Scientist: The target is glutathione peroxidase: MPTLPPLKVKRADGSQMDLAECRGKLLLLVNTASECGYTRQYAGLQELHEMFGPDRLVVLAFPCNQFGNQEPGSEAEIAAFCESRFAIRFPLMAKVDVNGPDADPLWRWLTLADSEWPQPVKWNFTKFLLDRQGRLVKRYEPVVEPWEIAEDIRALLPAR

The starting minibinder is: PPGRAFAGEKTEEDVEDARRRMARHERFFQNRPELSRAFRRTEEIEQELFREQLAIYDAQRRR

This is the structural model for those sequences.
């Protein structure tokens, strides 16, 4: 698997995050929506953040309106929803496209980094786990709950 | 699946999906009390959603 290239991503507040700042940590990258049956998974994502972050795991949520129009709100509305309903403390990103000609460069890389051929994101709450060297380890379809991922995360962490 | 996360009409399938998720959660955490404690908020939300979905479904059937 190729290594994550030097990329910057935009936070919900418009500021840039350089993904090089996450070197040495695991990354869990998730395309999200506020009006989806899987939106309840924000709770488990926050619990992963509480178990492993921020020094060993960074969870990044990327709001995306490409699936069922289930993320229609502004970044401010999305951030308020995430805080009030789920008390999210991991970074929330600016809304992105994950598929198509306007896909964010990170998501274009994620969907092309798969082993044999590109596989577009298929729905909300698709998850990508990167190791401490920035290599894509595993892609999780939406039905996989965050608590199902905890053992994979622990297995990739060094002993403390 | 389209629609709003916590609102709208609920089907028997929605209720059964919630029940299956709760059962999978219970089986996974059997004899893992530290992990169960770590994901307590997830379990609480699943129970709230199940109760809410069942109430909506039952109300729809009474009409």
């Amino acid at each position: 698997m190729p290594t994550l290239p030097p990329l910057k991503v935009k936070r919900a507040d418009g500021s840039q995050m350089d993904l090089a700042e996450c070197r040495g940590k695991l990354l869990l990258l998730v395309n999200t929506a506020s009006e989806c049956g899987y939106t309840r998974q924000y709770a488990g994502l926050q619990e992963l953040h509480e178990m492993f972050g921020p020094d060993r795991l960074v969870v990044l949520a990327f709001p995306c309106n490409q699936f069922g129009n289930q993320e229609p709100g502004s970044e401010a509305e999305i951030a308020a929803f995430c805080e009030s309903r789920f008390a999210i403390r991991f970074p929330l990103m600016a809304k992105v496209d994950v598929n198509g000609p306007d896909a964010d460069p990170l998501w274009r890389w994620l969907t092309l980094a798969d082993s044999e051929w590109p596989q577009p994101v298929k729905w909300n709450f698709t998850k990508f786990l990167l190791d401490r060297q920035g290599r894509l380890v595993k892609r999780y379809e939406p039905v996989v709950e965050p608590w199902e991922i905890a053992e994979d995360i622990r297995a990739l962490l060094p002993a403390r | 699946p389209p629609g709003r996360a916590f609102a709208g009409e609920k089907t028997e399938e929605d209720v059964e999906d919630a029940r299956r998720r709760m059962a999978r959660h219970e089986r996974f955490f059997q004899n893992r009390p530290e992990l169960s404690r770590a994901f307590r908020r997830t379990e609480e939300i699943e129970q709230e959603l199940f109760r809410e979905q069942l109430a909506i479904y039952d109300a729809q059937r009474r009409r």

All structures and outcomes here are computed, not measured in an assay.

Do the binder mutations Phe6 to Tyr and Phe28 to Tyr make binding tighter or looser?

Colleague: Tighter, by prediction, so both stay. Loop residue Phe6 rests against target Arg40 and Arg85, whereas Tyr6 hydrogen-bonds to the target backbone at Cys36, Gly37, Thr39 and Arg40. Position 28 stays against target Trp147. The new bonds may help, but neither mutation is tested alone.

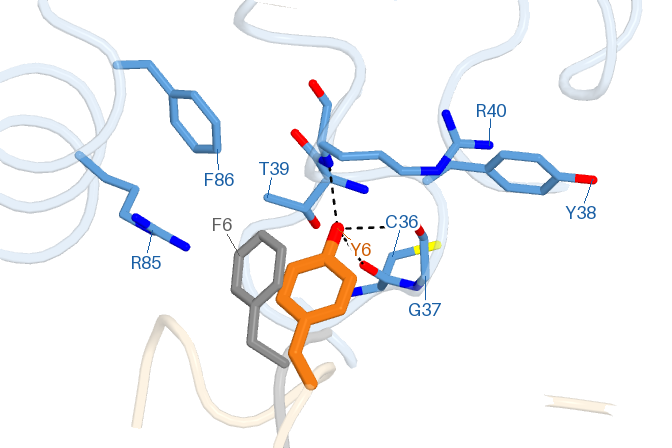
Phe6 to Tyr near target Cys36 through Arg40, with the old side chain gray, the new orange and target residues blue. In every panel, a dashed line is a polar contact in that particular model; the text goes by what most predictions agree on, which may be fewer bonds.

Scientist: Will His25 to Arg let the binder engage more strongly?

Colleague: Yes, it is predicted to, and it carries forward. This first-helix position loses a hydrogen bond to target Trp147 but still lies against it, while binder Phe39 gains contact with target Pro146. The contacts don't clearly explain the gain.

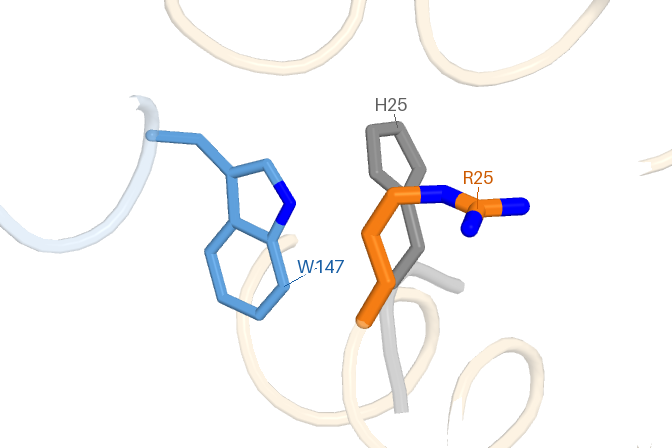
His25 to Arg beside target Trp147.

Scientist: Would Pro2 to Met, Arg21 to Gln and Glu46 to Gln be preferred?

Colleague: No, the best design so far is predicted to bind far better. Both glutamines only graze target Arg40, giving up Arg21's packing and Glu46's salt bridge, which may be the cost. Met2 merely brushes target Cys36.

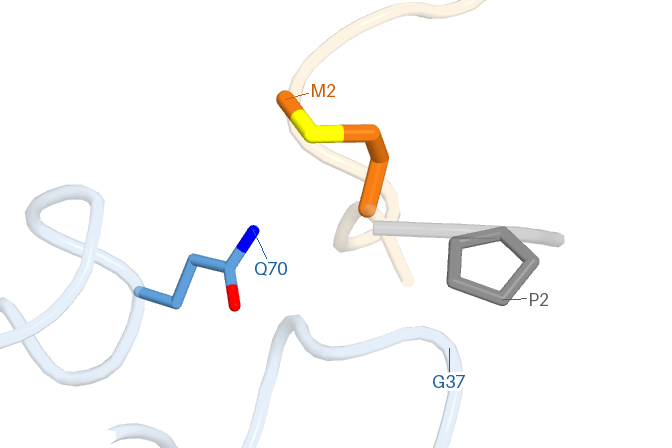
Pro2 to Met near target Gly37 and Gln70, with the old binder overlaid on the new pose.

Scientist: Is a design with Phe29 to Tyr and Arg41 to Tyr tighter or looser?

Colleague: Far looser in the prediction, so it is dropped. Tyr29 still meets target Trp147. Tyr41, in the second helix, keeps the hydrogen bonds to target Glu47 and Arg85 and adds packing against Ala43, Glu47 and Phe86. These contacts leave the loss unexplained.

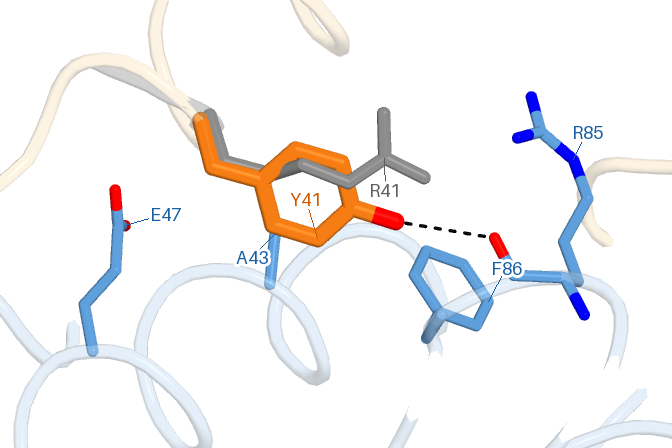
Arg41 to Tyr among target Ala43, Glu47, Arg85 and Phe86.

Scientist: Will Pro1 to Ser, Arg25 to Ile, Glu46 to Ala and Leu49 to Ile strengthen engagement?

Colleague: No, modelled binding weakens, and none is kept. Both isoleucines retain the old partners, and position 1 stays free. However, Ala46 cannot pair with target Arg40, and binder Arg32 loses its salt bridge to target Glu151. Losing these charge pairs plausibly hurts.

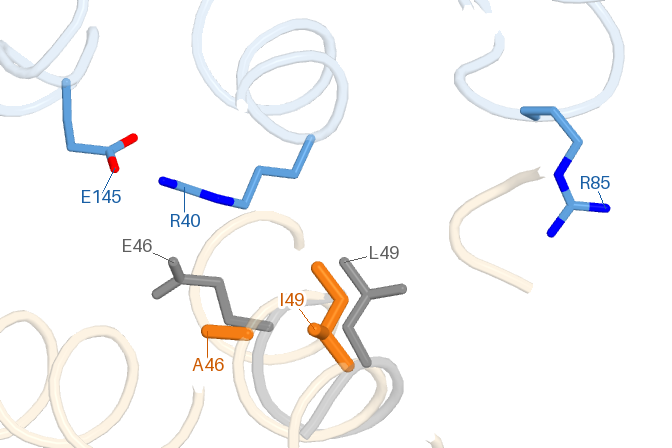
Leu49 to Ile and Glu46 to Ala near target Arg40, Arg85 and Glu145.

Scientist: Would Pro2 to Leu, Ala5 to Ile, Val15 to Ile and Glu43 to Ala be preferred?

Colleague: Yes, this is predicted to bind better and becomes the best design so far. None of the replaced residues has a lasting target contact. Now Leu2 nestles among target Ser34, Pro72, Gly73, Glu77, Ile78 and Phe81, Ile5 meets Glu35 and Cys36, and the binder loop's backbone hydrogen-bonds to Glu35. Larger hydrophobic side chains may anchor that loop, since positions 15 and 43 remain off the interface.

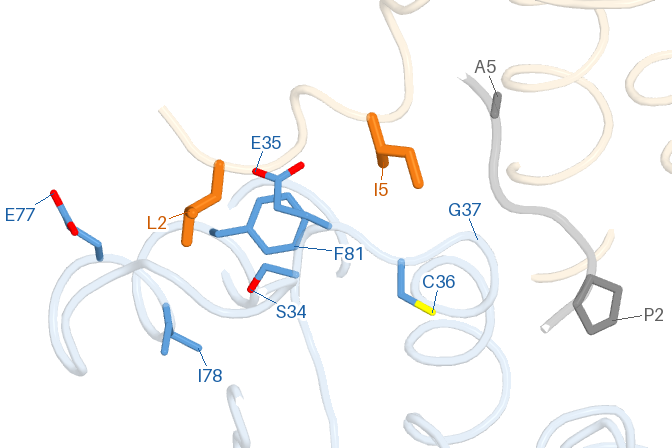
Pro2 to Leu and Ala5 to Ile near target Glu35, Ile78 and Phe81, with the old binder overlaid on the new pose.

Scientist: Do Arg41 to Lys, Leu49 to Ile and Glu52 to Asp tighten or loosen binding?

Colleague: Neither; predicted affinity is about level, so they aren't adopted. Salt bridges from binder Arg41 to target Glu50 and binder Glu52 to target Arg85 disappear, suggesting they are dispensable. Lys41 retains the backbone bond to target Glu47, and position 49 stays peripheral.

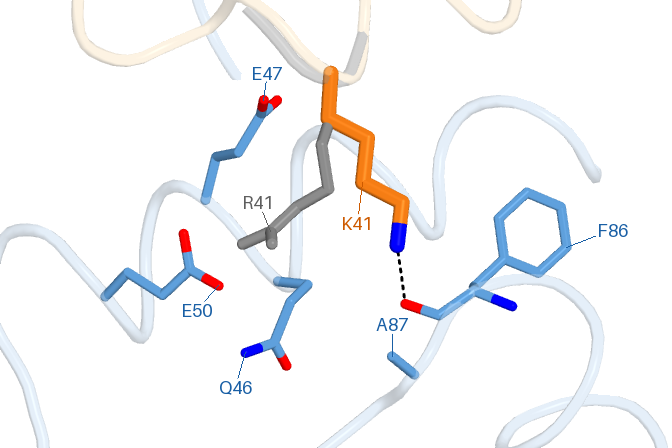
Arg41 to Lys near target Glu47 and Glu50.

Scientist: Will Leu35 to Ile and Glu48 to Asp make it engage more strongly?

Colleague: No, about as strongly by prediction, and neither is retained. Either side chain at 35 only skims target Met51, Trp147 and Ala150, and neither acid at 48 has a steady partner, so these conservative swaps probably disturb little.

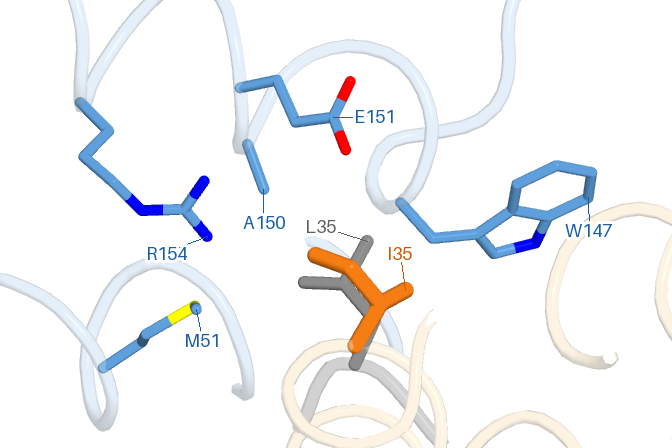
Leu35 to Ile near target Met51, Trp147 and Ala150.

Scientist: Would Arg21 to Phe, Arg24 to Met, Tyr28 to Phe and Leu35 to Asn be favored?

Colleague: No, the best design so far keeps a large predicted lead. Phe21 lies against target Arg40 and Glu145, and Met24 and Phe28 against Trp147. But Arg24's salt bridge to target Glu148 goes, Asn35 loses touch, and binder Phe39 loses target Gly44 and Pro146. The new packing apparently cannot compensate.

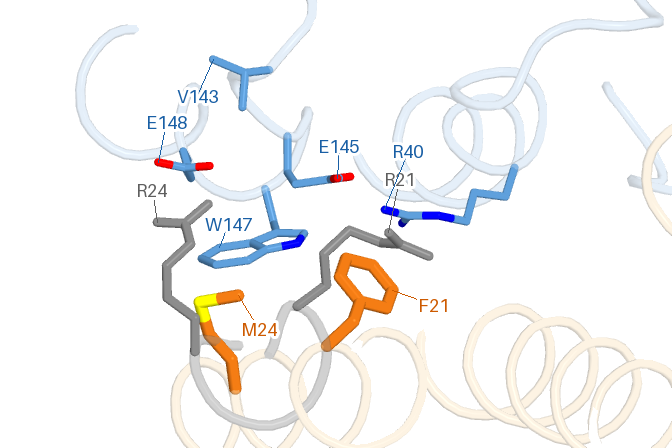
Arg21 to Phe and Arg24 to Met near target Arg40, Glu145, Trp147 and Glu148.

Scientist: Is binding tighter or looser with Tyr6 to Arg, Arg21 to Glu and Glu46 to Tyr?

Colleague: Much looser, as modelled, so these are discarded. Glu21 replaces a like-charge pairing with a salt bridge to target Arg40, while Tyr46 surrenders that bridge for packing and a hydrogen bond to target Glu145. Position 6 moves from target Arg85 to Glu35, and binder Leu2 and Gly3 lose contacts, so an unsettled loop may contribute.

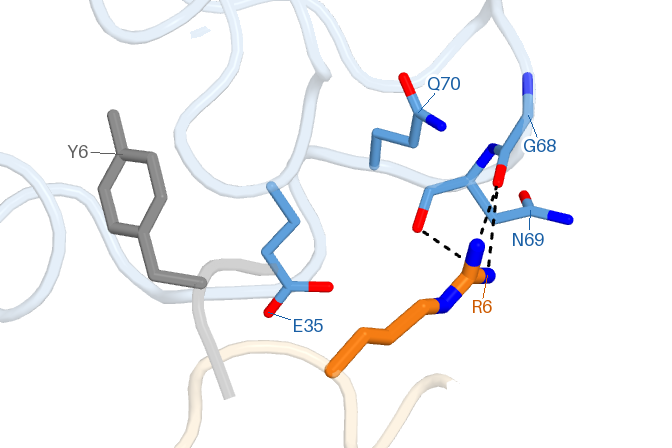
Tyr6 to Arg near target Glu35 and Gln70, with the old binder overlaid on the new pose.

Scientist: Will Gly3 to Thr, Tyr6 to Trp, Phe29 to Gln and Glu46 to Val strengthen the hold?

Colleague: No, predicted binding is far weaker, and none carries forward. The original residues contact target Glu35, Arg85, Trp147 and Arg40, respectively. The variant cannot be placed reliably, so its contacts are unknown.

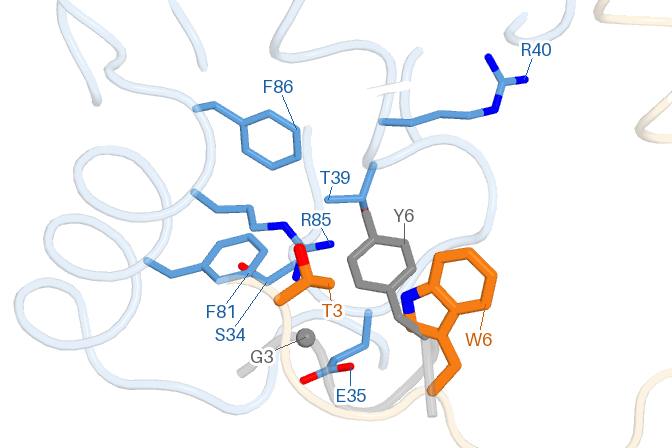
Tyr6 to Trp and Gly3 to Thr, overlaid on the earlier pose near target Glu35, Arg40 and Arg85.

Scientist: Would Tyr6 to His, Arg25 to Tyr and Phe29 to Gly be preferred?

Colleague: No, the best design so far is expected to bind much better. Arg25 and Phe29 both lie against target Trp147, and glycine removes a ring and can destabilize a helix. That explanation is tentative, because the variant's position is uncertain.

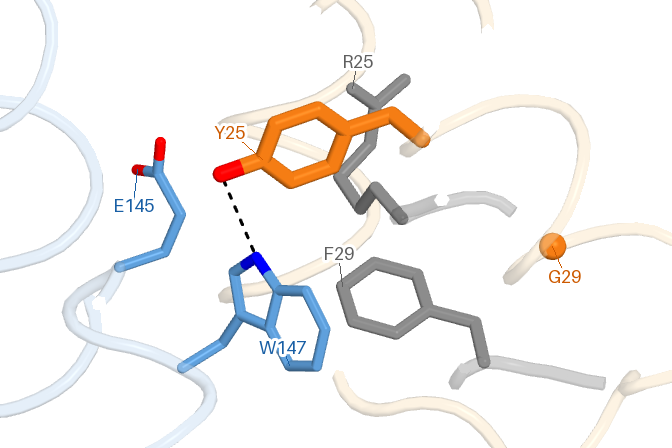
Arg25 to Tyr and Phe29 to Gly near target Glu145 and Trp147.

Scientist: Is Arg25 to Ser alone tighter or looser?

Colleague: Neither; computed affinity roughly matches, and Arg25 stays. Serine also touches target Trp147, suggesting that arginine's length and charge aren't essential here.

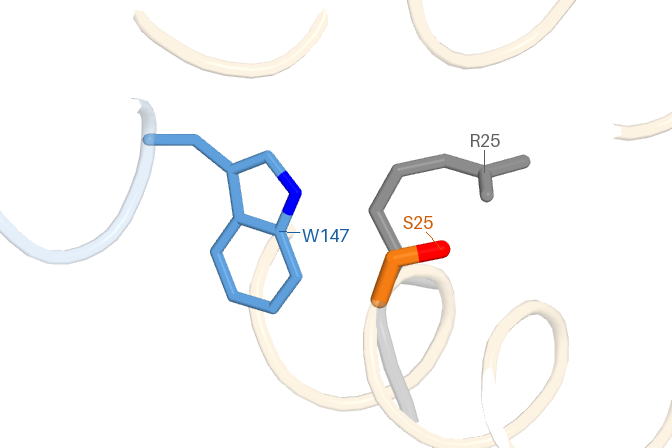
Arg25 to Ser beside target Trp147.

Scientist: Will Arg4 to Lys and Ile45 to Leu give stronger engagement?

Colleague: No, predicted strength is similar, so both are set aside. Position 4 bonds to target Glu35 through its backbone, which lysine preserves. Leu45 keeps target Phe86 and adds Arg40, while binder Tyr6 and Glu52 lose contacts with target Arg85.

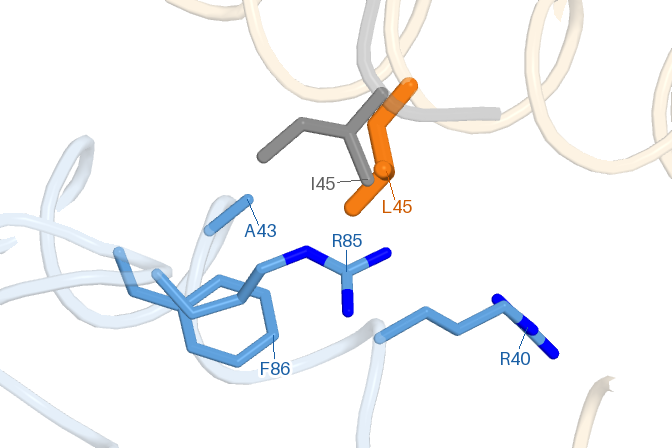
Ile45 to Leu near target Arg40 and Phe86.

Scientist: Would Phe39 to Tyr be preferred?

Colleague: No, predicted binding is far better with phenylalanine, which stays. From the second helix, Phe39 fits among target Gly44, Glu47, Leu48, Met51, Pro146, Trp147 and Ala150. Tyr39 only grazes Glu47. This largely nonpolar pocket probably has neither room nor a partner for the hydroxyl.

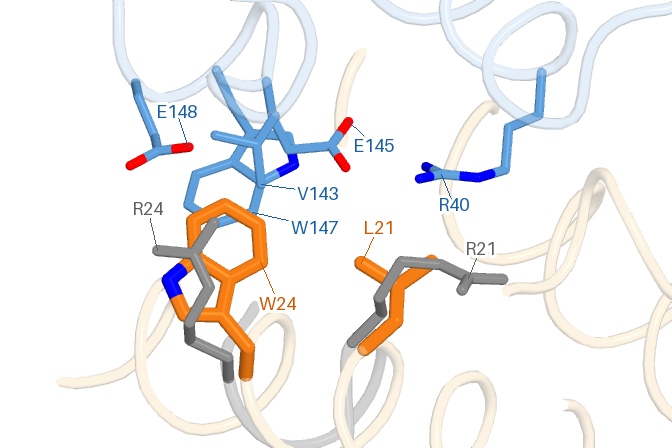
Arg24 to Trp and Arg21 to Leu, overlaid on the earlier pose near target Arg40, Trp147 and Glu148.

Scientist: And the design just before that one, with Arg21 to Leu, Arg24 to Trp and Phe29 to Ser: tighter or looser?

Colleague: Far looser by prediction, so it isn't kept. It removes Arg21 from beside target Arg40, the charge paired with target Glu148, and a ring against target Trp147. Any could matter, but no dependable arrangement emerges to show which.

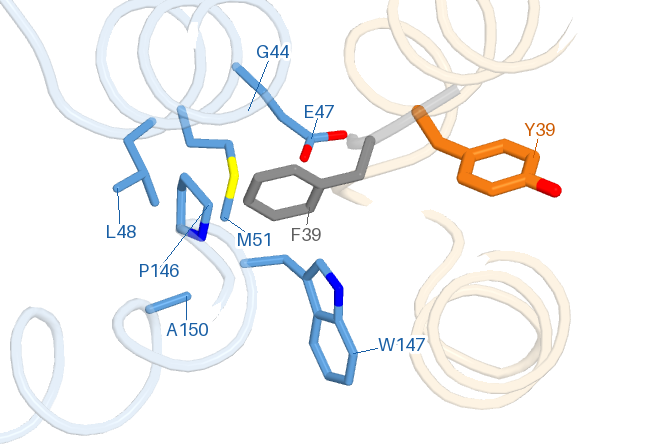
Phe39 to Tyr among target Gly44, Glu47, Leu48, Met51 and Trp147.

Scientist: Will Ile5 to Met, Tyr6 to Phe and Lys10 to Ile let it engage more strongly?

Colleague: Yes, more strongly in the prediction, and all are kept. Where Ile5 meets target Glu35 and Cys36, Met5 reaches Thr39, Arg40, Phe81 and Phe86. Phe6 loses steady contact, position 10 has none either way, and binder Glu48 replaces Glu52 in pairing with target Arg85. Flexible methionine may suit that aromatic patch, though its effect isn't isolated.

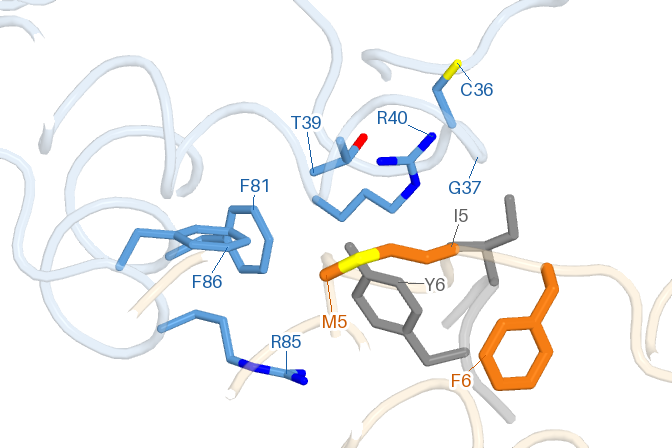
Ile5 to Met and Tyr6 to Phe near target Thr39, Arg40, Phe81 and Phe86.

Scientist: Which design is best overall?

Colleague: That one, predicted to bind far better than the start: PLGRMFAGEITEEDIEDARRRMARRERYFQNRPELSRAFRRTAEIEQELFREQLAIYDAQRRR

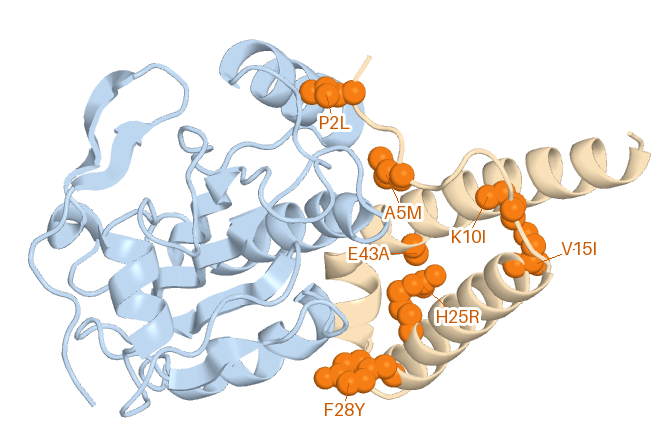
The final complex, with the target pale blue, the binder pale orange and side chains that differ from the start as orange spheres.

Scientist: What does this target want from a binder?

Colleague: The predictions favor phenylalanine at binder position 39, in the pocket by target Leu48 and Met51, with the following backbone and Thr42 hydrogen-bonding to target Glu47. They favor hydrophobic loop residues, Leu2 and Met5, near target Phe81, and aromatic Tyr28 and Phe29 against target Trp147. Binder Arg24, Arg32 and Glu46 complement target Glu148, Glu151 and Arg40, respectively.

Serine at 25 and conservative swaps at the margins change little. The clearest thing to avoid is tyrosine at 39. Every design replacing binder Arg21, Arg24, Phe29 or Glu46 also fares worse, although always alongside other mutations, so the predictions favor keeping them without establishing each one's share.